# Side-chain swaps in a minibinder for the Ead/Ea22-like protein

Our target is the Ead/Ea22-like protein: MTNITELAQRARINAECGEHLSPAETMELVEALESEKRICATWRKTAKSTGEKLEKTQAKADIYDMLRDDYGLREKGVGLADFVDWQAKRIAELESRTVIVKLPPKIERNDADGWFMYNCARVGGGAAEWYNKALDDVGAELTAAGIKVEAE

We start from this minibinder: SNAIEELYAAARATEGLSPENRALFRDLARMILGNFRRFARERLAQASPDEREDALREIEDGAGIMAALLRELRRQILEADRNN

The predicted pose of the binder on its target:
């Protein structure tokens, strides 16, 4: 189903509004959404665990390669200390990476028209409010991750 | 396609991102999707039967502007990688 996520959201929304979905159809869609949530959580946990294992395995392989080539590295002028120093510099670079994100401006009411405007189009006040909350949450998350945030 | 489909597509658009920035973007996308779902639930819970069509339209409008936010965040993260 190409639009299963959209259908689940619309069906959930419609059921909450009293739209004409049978109770069985409603329960099936809710169960599918909960199953998708569990699948996404499992994927996230698996991806994190796999990424950690890959990183550890890569580091071990790099160490074994370096130790195996130690006499080769001495011949070529690349020592174990240089490799460890390179790793430390790369870790510091990743941890201190300077990324600046310029968040779009909040959606505010047009004083002249009394409407919330986004790209010259009217938007509902509820949508504008939650968009502005999303900007605040994104800004806080970026700041917590050490990323500089600037307003546009 | 409709705005809700666009929002979920934007949340999954990780091609071209470095592994580190993929993780960052996925965290941001998860937050935005969570906010959207709470908005949709609250807007529907407050809508009378006469207001339901307007509430759904507002929810779709909200999805569209949040999809645009995700696409802009992705664009900036990609550009920052190229400029660092």
């Amino acid at each position: 189903m190409t639009n299963i996520t959209e259908l689940a959201q619309r069906a959930r929304i419609n059921a909450e509004c009293g739209e004409h979905l049978s109770p069985a159809e409603t329960m099936e869609l809710v169960e599918a959404l909960e199953s998708e949530k569990r699948i996404c959580a499992t994927w996230r946990k698996t991806a994190k665990s796999t990424g950690e294992k890959l990183e550890k395995t890569q580091a071990k392989a790099d160490i074994y390669d370096m130790l195996r080539d130690d006499y080769g590295l001495r011949e070529k002028g690349v020592g174990l200390a240089d490799f460890v120093d390179w790793q430390a510099k790369r870790i510091a670079e990743l941890e201190s990476r300077t990324v600046i994100v310029k968040l779009p401006p909040k959606i505010e009411r047009n004083d002249a028209d009394g409407w919330f405007m986004y790209n010259c189009a009217r938007v509902g006040g509820g949508a504008a409010e939650w968009y502005n909350k999303a900007l605040d949450d994104v800004g806080a998350e970026l700041t917590a991750a050490g990323i500089k945030v600037e307003a546009e | 396609s409709n705005a809700i489909e666009e929002l979920y597509a934007a949340a999954r658009a990780t091609e071209g991102l470095s592994p580190e920035n993929r993780a960052l973007f996925r965290d941001l996308a998860r937050m935005i999707l969570g906010n959207f779902r709470r908005f949709a639930r609250e807007r529907l819970a407050q809508a009378s039967p006469d207001e339901r069509e307007d509430a759904l339209r507002e929810i779709e409008d909200g999805a569209g502007i949040m999809a645009a936010l995700l696409r802009e965040l992705r664009r900036q993260i990609l550009e920052a990688d190229r400029n660092n």

Every structure and binding effect here is predicted by computation; none is measured in a laboratory.

## 1. N35E

We begin on binder helix 2 with N35E, and predicted binding is much weaker. The asparagine rests against the target's W130 and hydrogen-bonds to its D137; with glutamate, the binder cannot be placed reliably. Putting one negative charge beside another is the likely problem. The starting design remains our incumbent, the best so far.

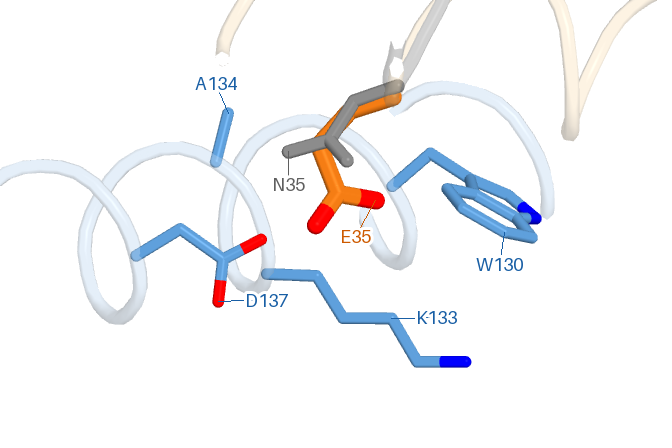
N35E is overlaid on the earlier pose near target W130, K133, A134 and D137, with the old side chain gray, the new one orange and target residues blue. In every panel, a dashed line is a polar contact in that particular model; the text goes by what most predictions agree on, which may be fewer bonds.

## 2. E58D

On helix 3, E58D leaves predicted binding about the same. The glutamate contacts target G124 and hydrogen-bonds to the backbone of G126 and A127. Aspartate, one carbon shorter, only grazes G124 and A127, while the binder shifts and its N35 meets target A134. The retained charge or that added contact may offset the lost bonds. We keep E58.

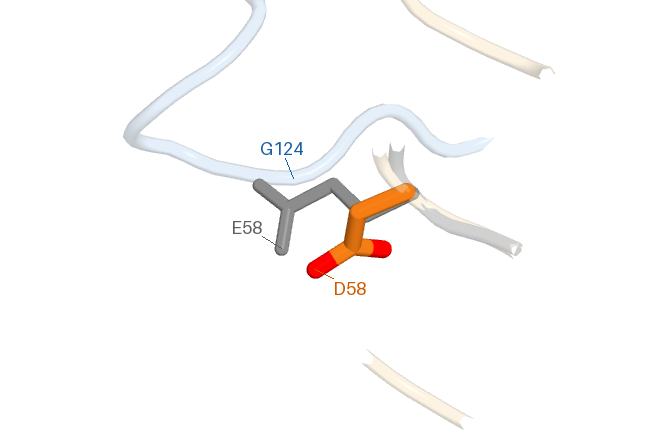
E58D appears beside target G124, with the old binder overlaid on the new pose.

## 3. Y8F

Removing a hydroxyl on helix 1 with Y8F makes predicted binding weaker. Neither ring has a lasting contact with the target. The binder repositions, and its D81 even gains a salt bridge to target R97, so the contacts don't explain the loss. Tyrosine stays.

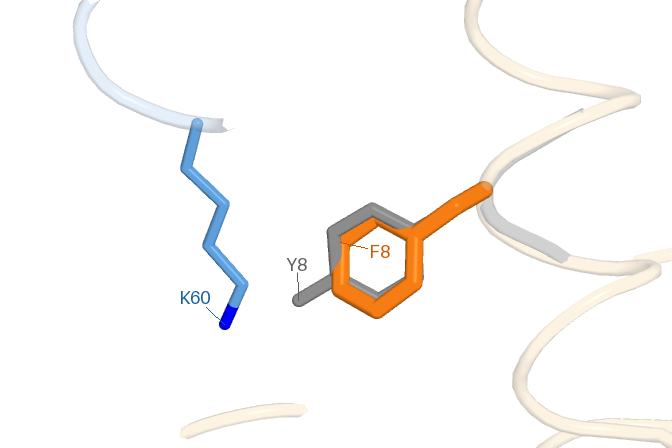
Y8F is shown with target K60.

## 4. M66V

With M66V, on helix 3, predicted binding becomes much weaker. Methionine lies against the target's aromatic W130 and Y131, whereas the valine variant finds no dependable placement. A short, branched side chain probably cannot reach across those rings as flexible methionine does. We keep M66.

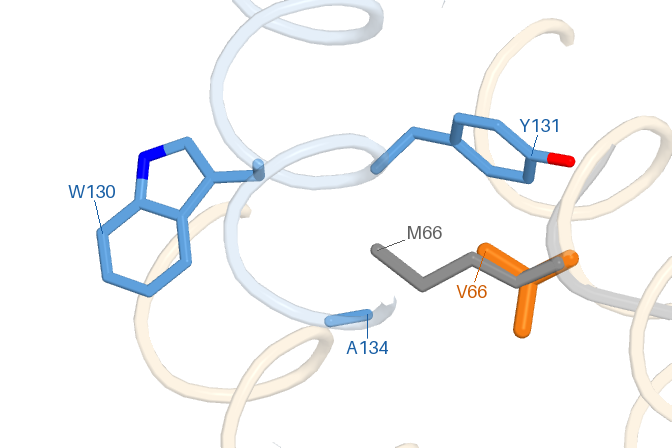
M66V is overlaid on the earlier pose with target W130, Y131 and A134.

## 5. E58Y

Back at binder position 58, E58Y gives much weaker predicted binding. Glutamate's hydrogen bonds to the target backbone at G126 and A127 give way to an uncertain complex. Since aspartate is tolerated without those bonds, tyrosine's bulk or lack of charge seems the likelier cause. The incumbent holds.

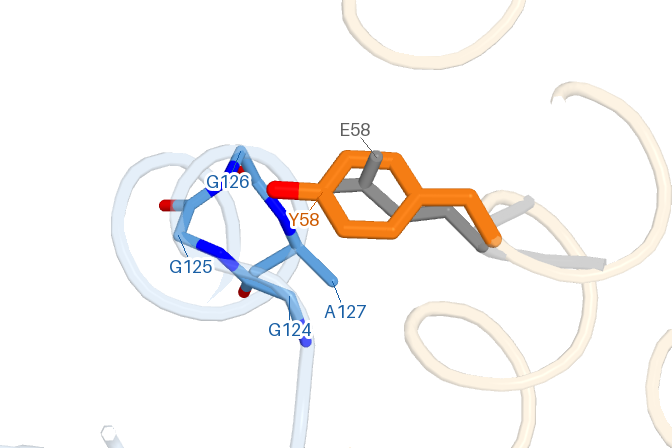
E58Y is overlaid on the earlier pose beside target G124 through A127.

## 6. F39I

This round tries F39I on helix 2, and predicted binding comes out far weaker. The phenylalanine sits against target G126, A127 and W130; the isoleucine variant has no trustworthy pose. Both side chains are hydrophobic, which suggests that the ring's flat shape and reach matter. F39 stays.

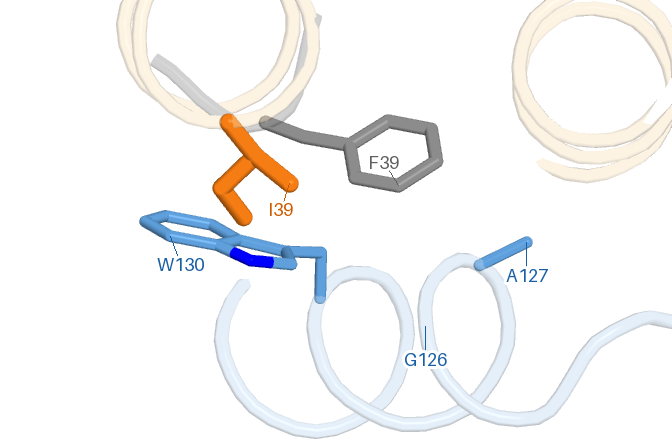
F39I is overlaid on the earlier pose with target G126, A127 and W130.

## 7. L69I

What about L69I, on helix 3? Predicted binding is much weaker. Leucine nestles among target P104, Y131 and L135, but with its isomer the binder's position becomes uncertain. Moving the branch nearer the backbone presumably spoils the fit, and it also tends to suit a helix less. We retain leucine.

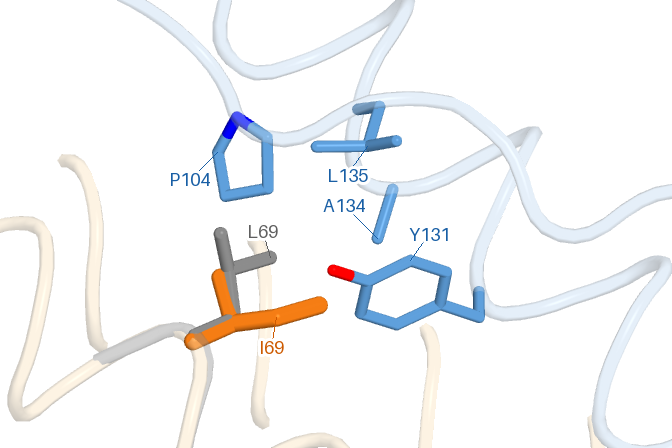
L69I is overlaid on the earlier pose among target P104, Y131, A134 and L135.

## 8. N21Q

Lengthening an amide on helix 2 with N21Q yields weaker predicted binding. Asparagine hydrogen-bonds to target R97, while the glutamine variant settles into no clear arrangement. The extra carbon may carry the amide out of bonding position, so N21 stays.

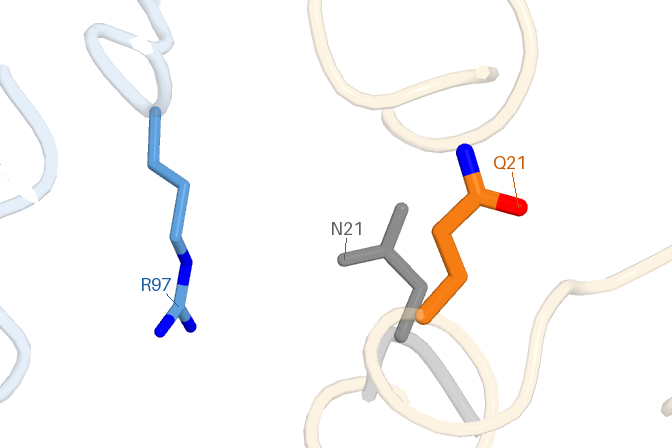
N21Q is shown with target R97.

## 9. D61Q

With D61Q, on helix 3, predicted binding is stronger. Aspartate has no consistent partner on the target. In a shifted pose, glutamate's neutral cousin glutamine hydrogen-bonds to the backbone of target R122 and G124 and leans against V123. Its greater reach, and an amide that both donates and accepts hydrogen bonds, plausibly suit this loop. This variant becomes the incumbent.

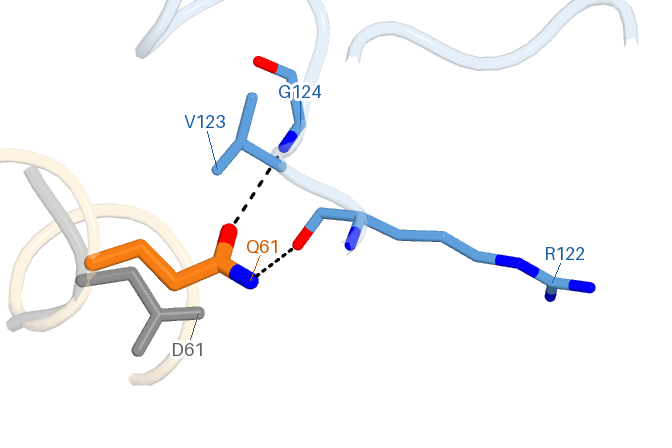
D61Q appears beside target R122, V123 and G124.

## 10. Q61I

At the same position, Q61I makes predicted binding much weaker than the new incumbent's. Isoleucine's side chain cannot reproduce glutamine's hydrogen bonds to target R122 and G124, and no reliable complex emerges. Hydrophobic character alone appears insufficient here, even with target V123 nearby. We carry Q61 forward.

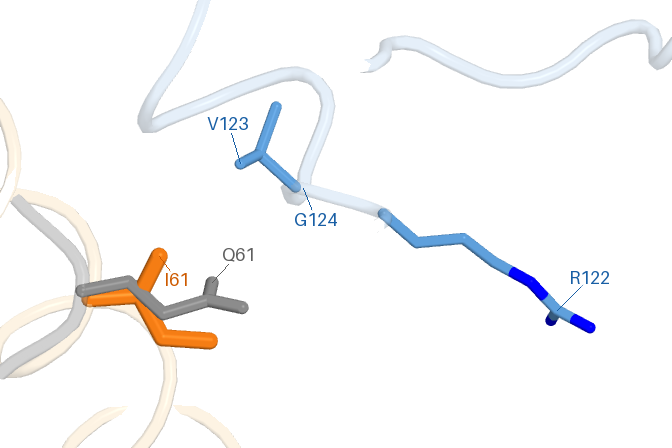
Q61I is shown with target R122, V123 and G124.

## 11. I77L

Farther along helix 3, I77L gives stronger predicted binding. Isoleucine makes no persistent target contact; leucine just brushes target V101, and binder M31 picks up target V138. Those are modest changes, so leucine's greater preference for helices may also contribute. I77L joins D61Q in the incumbent.

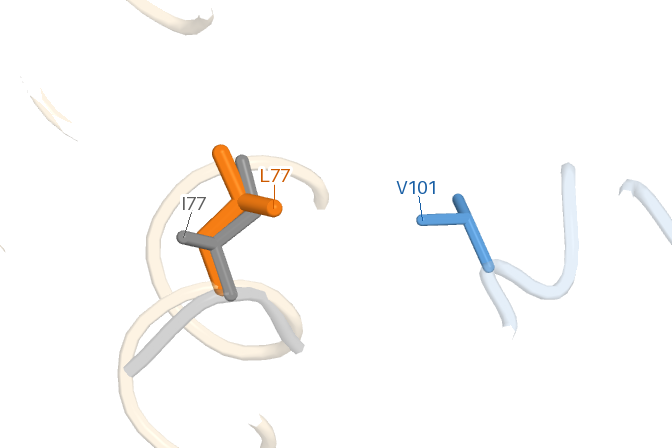
I77L is shown with target V101.

## 12. M31V

Now take M31V on helix 2: predicted binding is stronger. Methionine contacts target D137, V138 and E141, and valine keeps D137 and E141. As the binder shifts, its R30 forms a salt bridge with target E141, its D27 rests against that same residue, and its N35 meets target A134. Meanwhile, binder L28 loses target V138.

The smaller side chain may let the helix settle more favorably, with the benefit coming through its neighbors. Our incumbent is now M31V+D61Q+I77L.

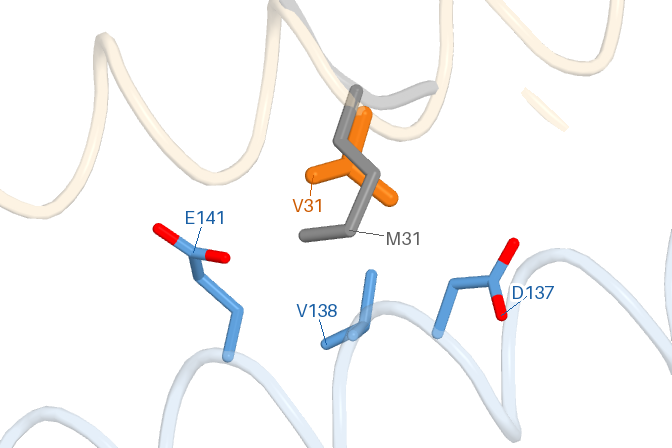
M31V appears with target D137, V138 and E141.

## 13. R22W

Also on helix 2, R22W leaves predicted binding essentially unchanged. Arginine has no regular target contact, while tryptophan, in a shifted pose, lies against the target's L73. An added hydrophobic contact evidently need not bring a benefit. We keep R22.

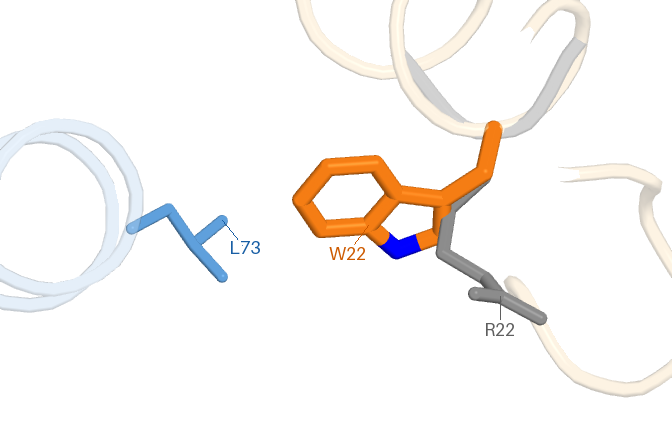
R22W is shown with the target's L73.

## 14. N84Q

In the loop at the binder's C-terminus, N84Q makes little difference to predicted binding. Asparagine skims target R97, T98 and V99; glutamine, with the pose shifted, skims only R97. Such light contacts probably contribute little either way, and the incumbent stands.

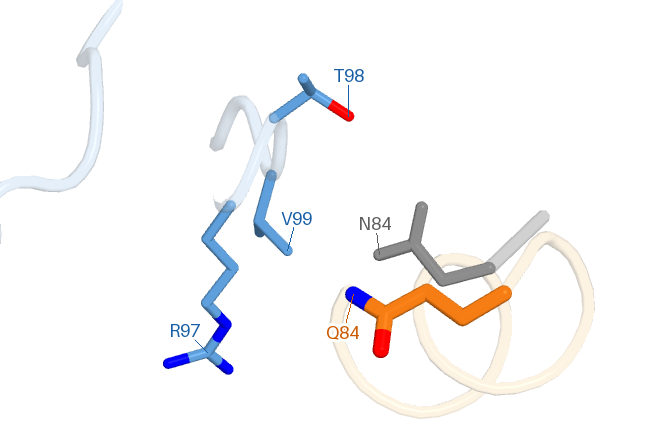
N84Q appears with target R97, T98 and V99.

## 15. L77F

We return to helix 3 for L77F, and predicted binding stays about level. Leucine lightly touches target V99 and V101, while phenylalanine sits more fully against V101. The pose moves: binder L28 regains target V138, but binder V31 loses target E141 and binder L73 loses target V138. The gains and losses may cancel. Leucine stays.

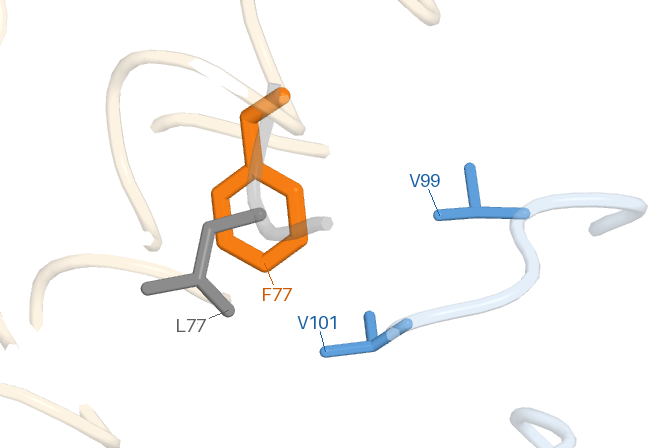
L77F is shown with target V99 and V101.

## 16. E58Y

This round applies E58Y to the current incumbent, and predicted binding is weaker. The binder shifts, and tyrosine merely grazes target A127, giving up glutamate's contact with G124 and its backbone hydrogen bonds. The penalty is smaller than in round 5, perhaps because the retained swaps help hold the binder in place. We keep glutamate.

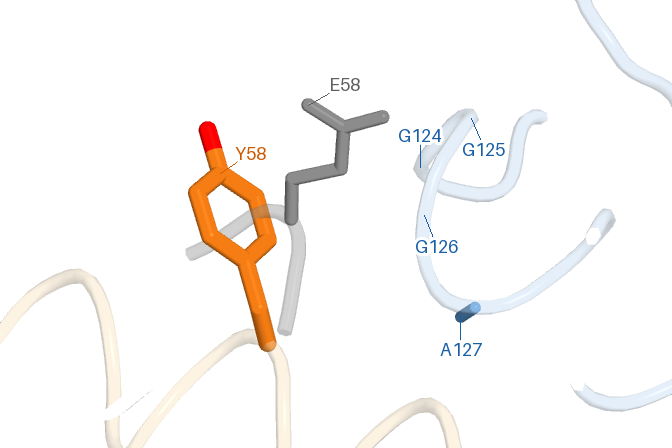
E58Y appears beside target G124, G125, G126 and A127.

## 17. D27N

Neutralizing a charge on helix 2 with D27N leaves predicted binding much as it was. Aspartate lies against target E141, which is also negative. Asparagine keeps the contact without the like charge, but the pose shifts and binder V31 loses its own contact with E141. Either the repulsion is minor or that loss may offset the relief. D27 stays.

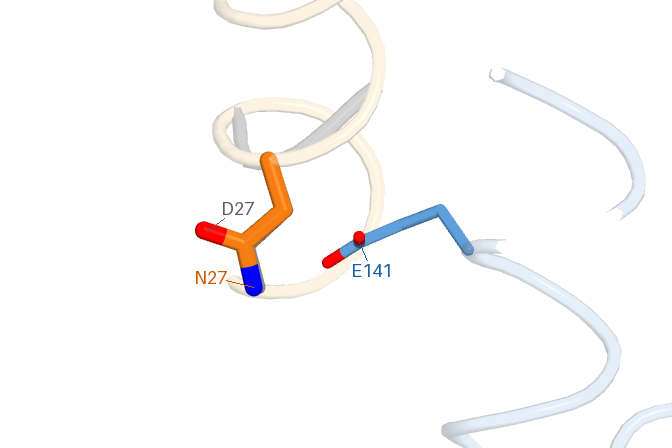
D27N is shown with target E141.

## What this target wants from a binder

The best design in the series is M31V+D61Q+I77L, with much stronger predicted binding than the start and a confidently modelled interface.

Here is its sequence: SNAIEELYAAARATEGLSPENRALFRDLARVILGNFRRFARERLAQASPDEREDALREIEQGAGIMAALLRELRRQLLEADRNN

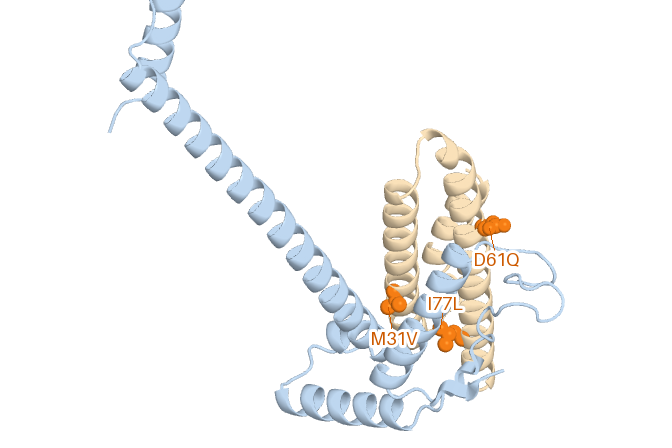
The whole final complex shows the target in pale blue and the binder in pale orange, with orange spheres for the side chains changed by M31V+D61Q+I77L.

So what do the predictions favor? First, well-fitted hydrophobic side chains on binder helices 2 and 3: an aromatic ring at 39, flexible methionine at 66 and leucine at 69, covering the target helix around W130, Y131 and L135. The isoleucine or valine tried at each makes predicted binding much weaker. Binder L24, L28, I32, I65 and L73 extend this modelled surface, though no swap tests them.

Second, they favor polar groups with suitable reach. That means asparagines at binder positions 21 and 35, facing target R97 and D137 respectively, and glutamine at 61 for the backbone of the target's R122 to G124 loop. Binder position 58 accepts either acidic residue. At the other edges, they favor compact valine over methionine at binder position 31, and leucine over isoleucine at 77, where phenylalanine does about as well as leucine.

Finally, the predictions argue against giving the binder glutamate at 35, a longer amide at 21, tyrosine at 58 or isoleucine at 61, and against removing the hydroxyl of its Y8. Valine helps at 31 and hurts at 66, so judge each side chain by the place it has to fill.